# Reading a minibinder's interface with a hemerythrin-like protein

The starting design is a helical minibinder of 89 residues that lays its first two helices against a hemerythrin-like domain-containing protein from a Rhodospirillaceae bacterium. Every structure here is computed, and changes in binding are judged by prediction rather than by experiment.

Target sequence: MNLIDALLGEHGAFNALFETVEEMGSIGGDLAKIESATAVLTAEVDSHAVLEEELLFPLLQPHLGTSPLIDEMLAEHNEIRMGLEWMEDARDINEAVKAAKDTVAVARRHFEKEENLVYAVAQQMLDDETLDQLGKDWAAARHVKIA

Starting design: SRFRAIYEFLLAVMRRLYEVSREYAGDDPDEFFALLVALVFHGAVSVLRGPEARRWERIFRRLLEGEFDDFDEFIEEFEEAVEEAEAEQ

In silico complex, binder last:
Amino acid sequence: MNLIDALLGEHGAFNALFETVEEMGSIGGDLAKIESATAVLTAEVDSHAVLEEELLFPLLQPHLGTSPLIDEMLAEHNEIRMGLEWMEDARDINEAVKAAKDTVAVARRHFEKEENLVYAVAQQMLDDETLDQLGKDWAAARHVKIA
Amino acid sequence: SRFRAIYEFLLAVMRRLYEVSREYAGDDPDEFFALLVALVFHGAVSVLRGPEARRWERIFRRLLEGEFDDFDEFIEEFEEAVEEAEAEQ
């Protein structure tokens, strides 16, 4: 499993988390349940974003010259973090549901851009040996074993 | 309670993770499911503190170290582990 496969797997896990949070809101969940889900989601998003920022983006930047792509990804990561802060700070269930819906929409668009552009560029610009080593670095950071 | 709210959230997430793992085109979708579960559990524990965190760590270790024939058996073990942890309160 190389780094790109691992990050795609993480996006799959995020889609599961997002759908679960959206379902909680749509069936009239209570604020305490949304707050518990938000705490988990925030930890997962932050951890995922940090790994991209530490493992992938530094190696991509030299191949991109003056392209704003990495700066755009960093800004989108911060937008998602701000949405999660809004969910955490929500004063009632209606605000929490709105914040969740808006944050999930931003995150889904960001993941689509990564999957269709950033990860494709990474596979073109980084060789297989590099992506395989980064996959090992990802596994070490996640405390998991890969074949 | 907070413990029960976290359980209900994680249970729903696990069902979706299983669906994601069945769409995985790689060599071992069951191993991929276990990886996705480990990712979610590590994140969940990182936000908990004190006795609650230790309880969830024990539950997660039981599930990650276990061997299961299928998803239904995995979920039954999850429910049993949570019920036992709840009874210890």

On the binder's first helix, Phe9 sits in a largely nonpolar patch formed by the target's Leu17, Thr20, Val21, Met24, Ala37 and Val40. Binder Glu8 forms a salt bridge with target Lys33, and binder Arg16 pairs with target Glu19 and Glu23. The second helix runs from the target's Met1 and Trp138, touched by binder Leu35, to its Ala39 and Val40, touched by binder Val47.

Each step mutates the template, meaning the best design so far. Mutated residues always belong to the binder.

## The nonpolar contacts of the first two helices

What happens when Phe9 to Leu is made on the first helix? The result is a better predicted binder and becomes the template. Leucine keeps the contacts with target Leu17, Thr20, Met24, Ala37 and Val40, giving up Val21. Elsewhere, binder Tyr24 gains target Leu8 and binder Phe32 gains target Ala6, while binder Arg16 stops packing on target Glu19. A smaller hydrophobic side chain may let the helices settle differently while still covering the patch.

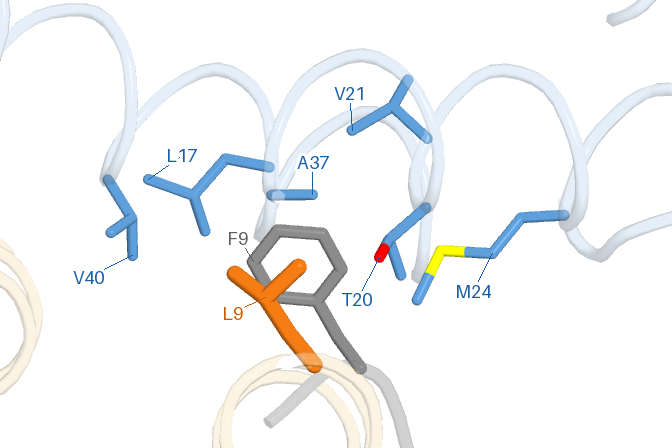
Phe9 to Leu beside target Leu17, Thr20, Val21, Met24, Ala37 and Val40, with the old side chain gray, the new one orange and the target's residues blue. Each close-up shows one of several predicted models, with close polar atoms joined by dashes; only those that persist from model to model count as bonds in the text.

How does the template respond to Val20 to Leu, Phe32 to Pro and Ser46 to Glu together? Predicted affinity is far lower, and the mutations are dropped. In the template, Val20 lies against target Gly9 and Gly12, Phe32 covers target Met1, Ala6, Gly9 and Trp138, and Ser46 only grazes target Ala43. The variant cannot be placed reliably on the target, and this step alone cannot say which mutation is responsible.

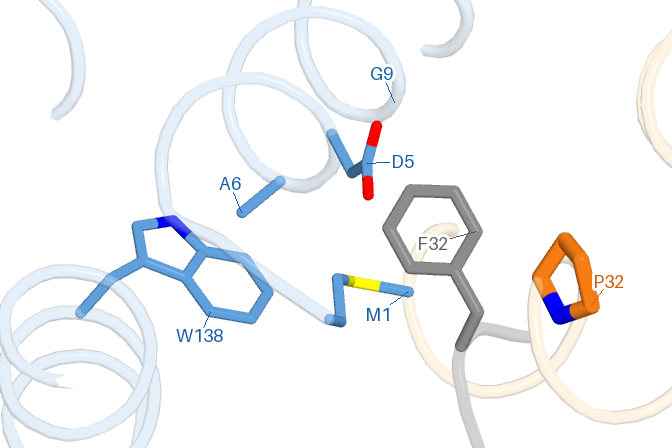
Phe32 to Pro, with target Met1, Asp5, Ala6, Gly9 and Trp138.

What does Phe32 to Pro do by itself? It too gives a much poorer predicted binder, with no dependable pose, so Phe32 stays. This mutation is enough to account for the previous result, though that does not clear its companions. Proline probably costs twice here: it removes the broad ring lying against target Met1 and Trp138, and it lacks the backbone NH that helical hydrogen bonding uses.

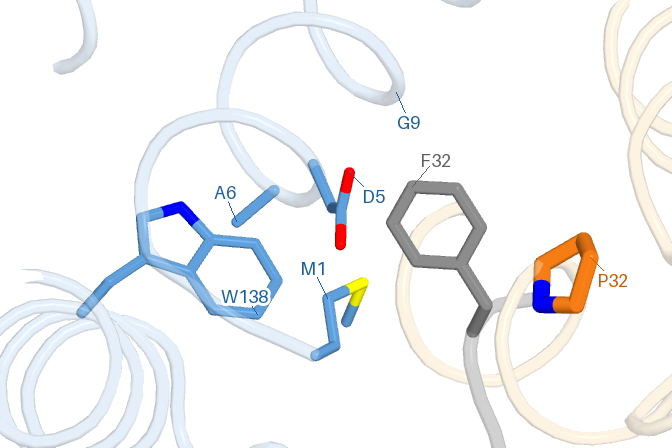
Phe32 to Pro as a single mutation, near target Met1, Ala6, Gly9 and Trp138.

Back on the first helix, what comes of Leu9 to Ala? Predicted affinity falls steeply, and the template keeps leucine. That leucine spans target Leu17, Thr20, Met24, Ala37 and Val40, whereas the alanine variant finds no convincing placement. Alanine suits helices, so the likely problem is reach, since a methyl group cannot cover a patch that leucine and phenylalanine both can.

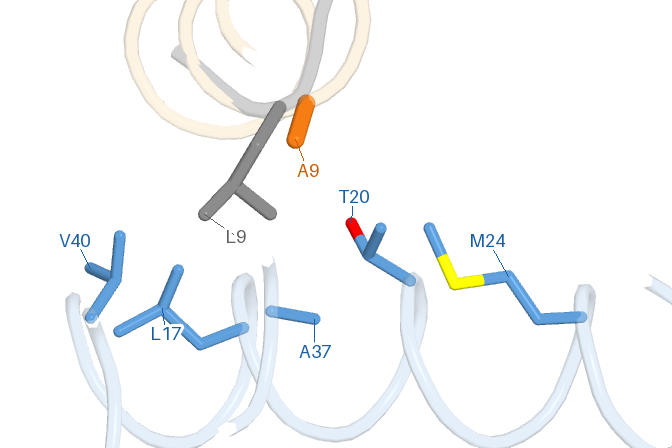
Leu9 to Ala, facing target Leu17, Thr20, Met24, Ala37 and Val40.

What is the effect of combining Arg16 to Met, Ala34 to Val and Leu35 to Val? This is a far poorer predicted binder and is set aside. Beforehand, Arg16 rests on target Ala16, Ala34 brushes target Val144, and Leu35 packs against target Met1, Trp138, Ala139 and Val144. Afterward the pose is uncertain. Methionine removes a positive charge near target glutamates, and valine, branched close to the backbone, is less comfortable in a helix than the residues it replaces. Any of these could contribute.

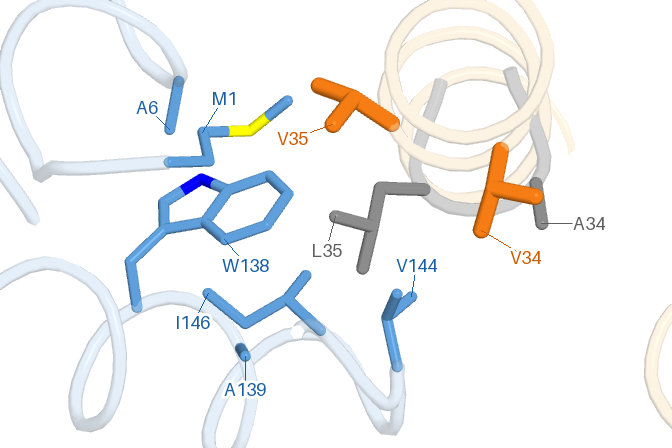
Leu35 to Val and Ala34 to Val, near target Met1, Trp138, Ala139, Val144 and Ile146.

Where do Arg2 to Leu, Leu9 to Phe and Val40 to Ile lead? They lead to much lower predicted affinity, and the template is unchanged. In the template, Arg2 skims target Glu35, Ser36 and Ala39, Leu9 fills its patch, and binder Val40 packs on target Glu44. The variant has no trustworthy pose. Since the starting design accommodates Phe9, suspicion falls on the lost charge at position 2, the extra bulk at position 40, or the combination.

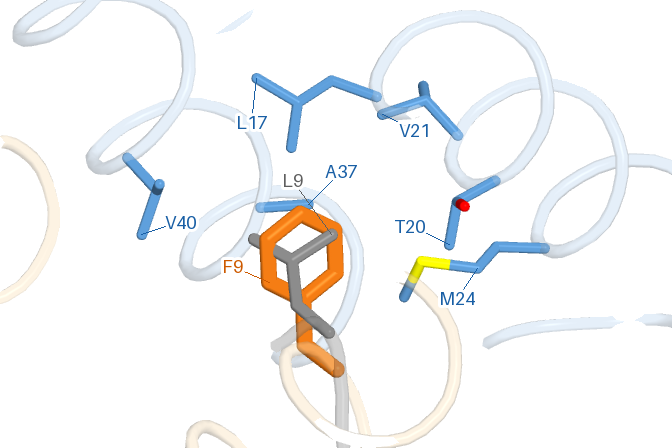
Leu9 to Phe, with target Leu17, Thr20, Val21, Met24, Ala37 and Val40.

And if Leu9 to Phe is joined by His42 to Asn and Phe60 to Gln? Predicted affinity is higher, and all three mutations enter the template. Phe9 regains target Val21, though the Tyr24 and Phe32 contacts gained in the first step disappear. His42 only brushes target Ser47, while Asn42 hydrogen bonds to the backbone of target Arg142, a natural job for an amide side chain. Position 60 has no lasting target contact either way.

The new bond is a plausible contributor, but no mutation is tested alone here. Position 9 evidently accepts either large hydrophobic residue, with the outcome depending on the rest of the design.

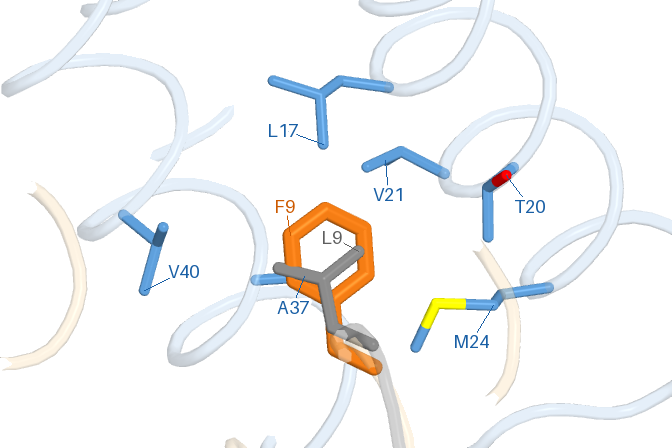
Leu9 to Phe, set among target Leu17, Thr20, Val21, Met24, Ala37 and Val40.

## Along the second helix

How does the design fare with Leu17 to Val, Val20 to Leu, Asn42 to Ser and Ser46 to Asp? It is a much poorer predicted binder, so none is kept. Binder position 17 moves from target Ala13 to Ala16, and position 20 trades its packing on target Gly12 for a glancing touch of Ala16. Ser42 hydrogen bonds to target Glu44 and Arg142, and position 46 still hardly meets target Ala43.

Meanwhile, binder Phe32, Leu36 and Leu39 lose target Met1, Gly9 and Arg142, respectively. The serine's hydrogen bonds apparently cannot offset a looser fit across both helices.

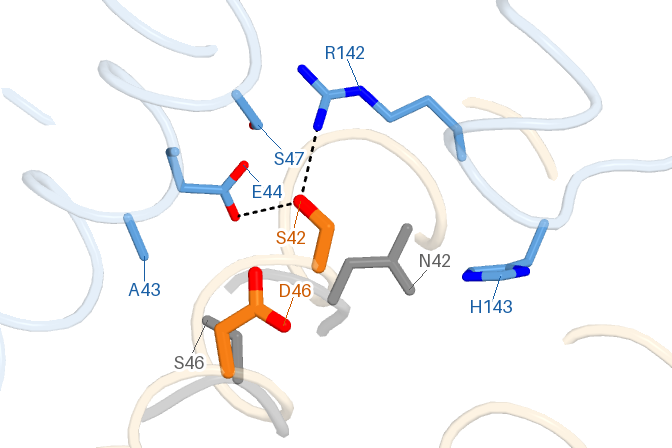
Asn42 to Ser and Ser46 to Asp, near target Ala43, Glu44, Ser47, Arg142 and His143.

What follows from Val47 to Met? Predicted affinity drops sharply, and valine is retained. Valine packs on target Ala39 and Val40, but methionine keeps only Ala39. Binder Phe32 picks up target Ala6, yet binder Ala5 loses target Lys33 and binder Leu36 loses target Gly9. Both side chains are nonpolar, so shape is the likely issue, with the longer one disturbing how the binder sits.

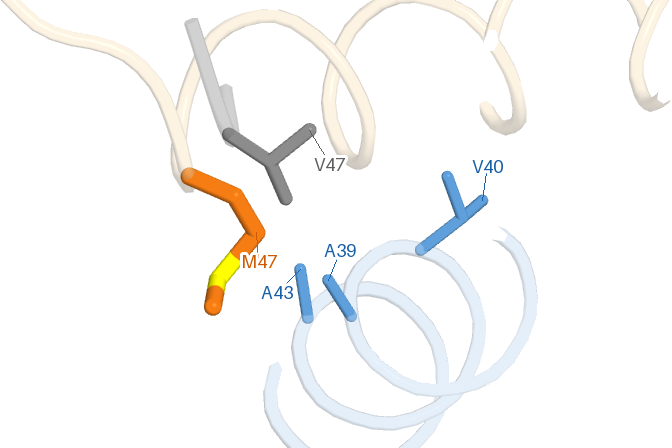
Val47 to Met, beside target Ala39, Val40 and Ala43.

One helical turn away, what does Ala44 to Asp bring? The variant is a far poorer predicted binder and is discarded. Ala44 only lightly touches target Val40, yet with aspartate no reliable pose emerges. A charged group beside a nonpolar side chain would shed water without gaining a partner, and aspartate also favors helices less. Even a light contact may mark a place with little tolerance.

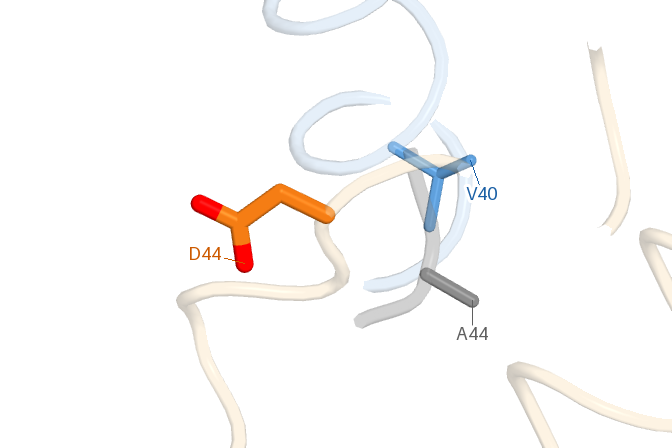
Ala44 to Asp near target Val40, with the variant laid onto the earlier design's pose.

How do Leu35 to Met, Leu39 to His and Gly43 to Trp play out? Together they lower predicted affinity greatly, leaving the template as it is. There, Leu35 contacts target Met1 and Trp138, Leu39 packs on target Glu10 and Arg142, and the backbone of Gly43 hydrogen bonds to target Glu44. The variant's position on the target is unresolved. Tryptophan could well crowd such a close approach, though the other mutations may share the blame.

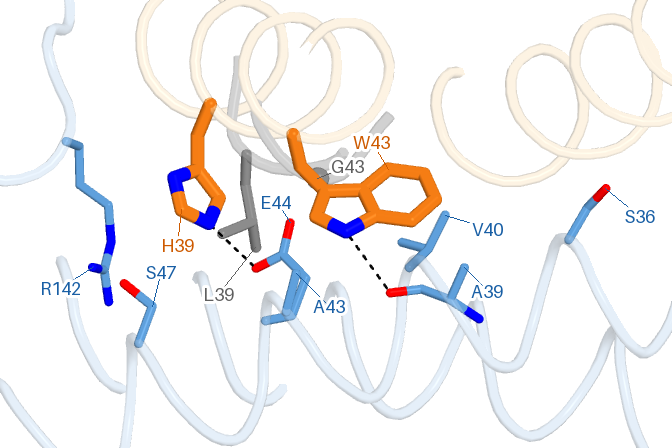
Leu39 to His and Gly43 to Trp, with target Ala39, Val40, Ala43, Glu44, Ser47 and Arg142.

## Around the target's C-terminal tail

What difference does Leu35 to Arg make? It yields a better predicted binder, which takes over as the template. Arginine gives up target Met1, keeps Trp138, adds packing on Ala139 and Arg142, and hydrogen bonds to the backbone of Arg142. Its long stem can pack much as leucine does, while its tip can donate hydrogen bonds to exposed carbonyls. That dual character probably suits a site where a target helix gives way to a loop.

Elsewhere, binder Val20 gains target Ala13 and binder Tyr24 gains target Leu8 and Gly9. The hydrogen bonds from binder Asn42 and Gly43 vanish, as does the contact of binder Leu36 with target Gly9, so these appear dispensable here.

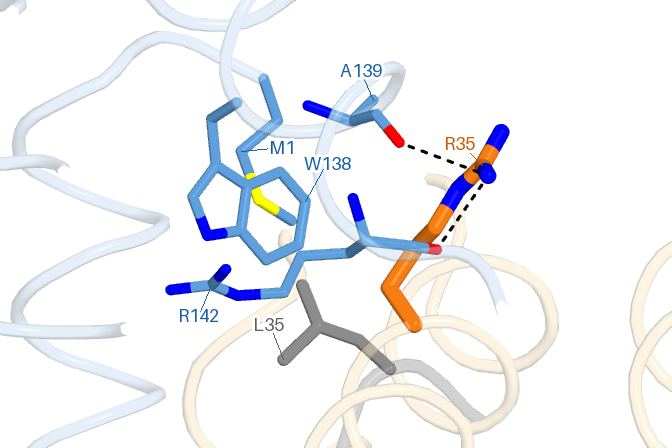
Leu35 to Arg, next to target Met1, Trp138, Ala139 and Arg142.

What results from Arg16 to Lys, Ala53 to Lys, Leu64 to Gln and Phe78 to Ile? Predicted affinity rises, and all four are carried forward. Lys16 keeps target Ala16 and the salt bridge with Glu23, loses the bridge with Glu19, and packs on Thr20 instead of hydrogen bonding to it. Leu64 has no stable target contact, whereas Gln64 packs on target His143 and hydrogen bonds to it through the backbone. Positions 53 and 78 make no sustained contact before or after.

Binder Ala34 and Arg35 also gain target Val144, while binder Ala38 loses target Arg142 and His143. A better fit to the tail may explain the gain, but the credit belongs to the group.

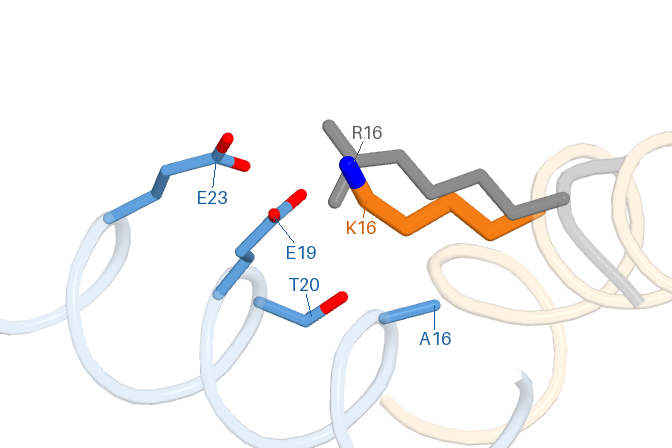
Arg16 to Lys, with target Ala16, Glu19, Thr20 and Glu23.

On the third helix, what is the outcome of Leu63 to Pro? Predicted affinity is much lower, so leucine remains. Leu63 packs on target Val144 and shares a backbone hydrogen bond with target Lys145, and proline keeps neither. Binder Ala34 also loses target Val144, and binder Arg35 loses its bond to target Arg142. Proline probably distorts the backbone that receives the tail, and the extra packing binder Phe9 gains does not compensate.

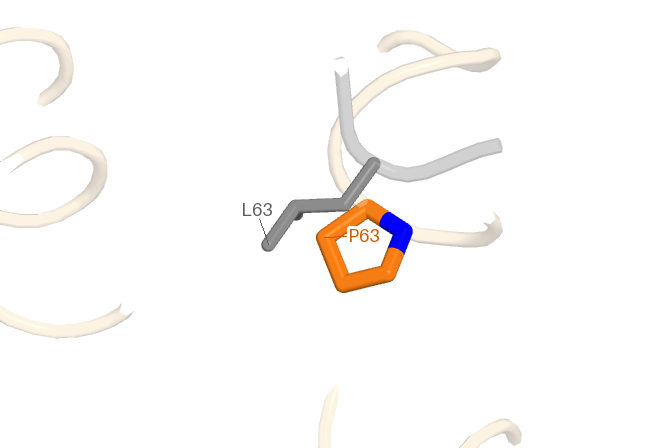
Leu63 to Pro, with the old binder laid onto the new pose and no target residue close enough to draw.

## Across the binding face

What happens with Ile6 to Val, Glu8 to Asp and Leu36 to Pro? The design becomes a far poorer predicted binder and is not adopted. Ile6 packs on target Val40, which the shorter valine only grazes. Asp8 keeps the negative charge but loses the salt bridge with target Lys33. Leu36 rests on target Glu10 and Ala13, while proline scarcely reaches Ala13. The whole pose shifts, and binder Val20 and Tyr24 lose contacts too. Shortened side chains and a proline within a helix are all plausible causes.

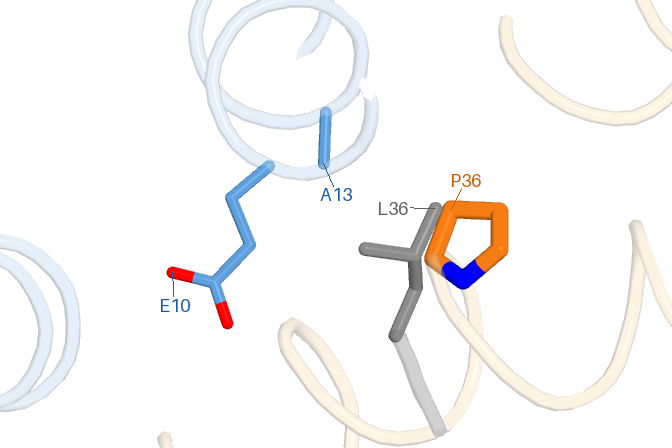
Leu36 to Pro, opposite target Glu10 and Ala13.

How do Ala34 to Pro, Gln64 to Glu and Glu67 to Gln compare with the template? Predicted affinity is lower, and the template stands. Pro34 keeps target Val144 and adds Ile146, Glu64 holds target His143 as glutamine does, and position 67 stays at the fringe of target Lys145. Binder Phe9 and Val40 even gain packing. The contacts do not explain this decline.

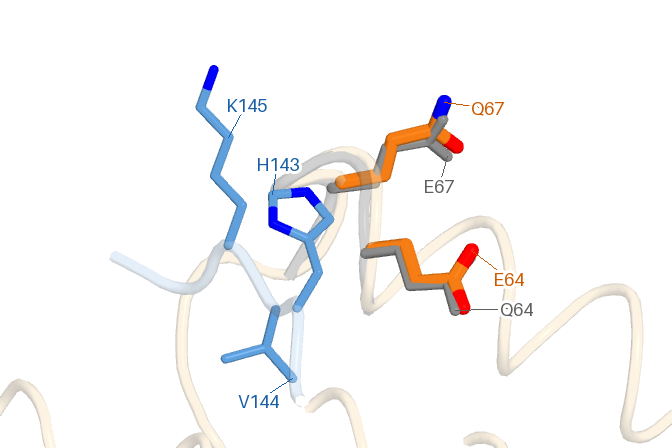
Gln64 to Glu and Glu67 to Gln, near target His143, Val144 and Lys145.

## What this target wants from a binder

The best design overall is a far better predicted binder than the start, with a confidently modelled interface. It carries Arg16 to Lys, Leu35 to Arg, His42 to Asn, Ala53 to Lys, Phe60 to Gln, Leu64 to Gln and Phe78 to Ile, with position 9 back at phenylalanine.

Final design: SRFRAIYEFLLAVMRKLYEVSREYAGDDPDEFFARLVALVFNGAVSVLRGPEKRRWERIQRRLQEGEFDDFDEFIEEIEEAVEEAEAEQ

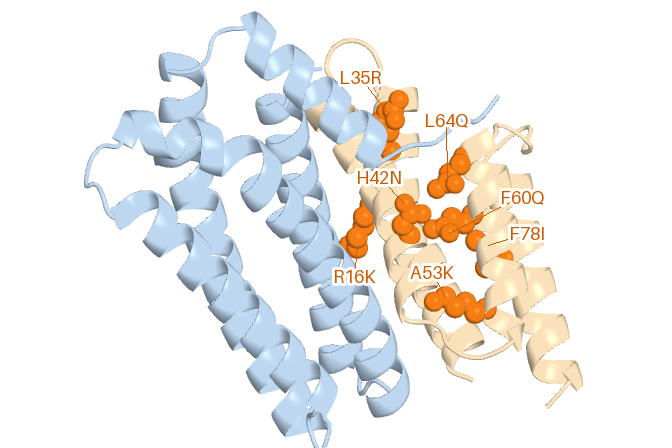
The whole final complex, with the target pale blue, the binder pale orange and the side chains that differ from the start as orange spheres.

The predictions favor close nonpolar packing on the target's helices. Binder position 9 needs a large hydrophobic residue, phenylalanine or leucine, near target Thr20, Ala37 and Val40. Phe32 covers target Met1, Gly9 and Trp138, while compact Ala44 and Val47 suit target Val40. At the edges, the favored design pairs binder Glu8 with target Lys33 and binder Lys16 with target Glu23, though neither charge is tested alone.

At the target's tail, the predictions favor backbone hydrogen bonds backed by packing. Arginine at binder position 35 bonds to the backbone of target Ala139 and Arg142. Binder Leu63, Gln64 and Gly66 hold target His143 through Lys145, and binder Phe68 and Phe71 pack on target Ile146.

The clearest things to avoid, each predicted to be very costly by itself, are alanine at binder position 9, aspartate at 44, methionine at 47, and proline at 32 or 63.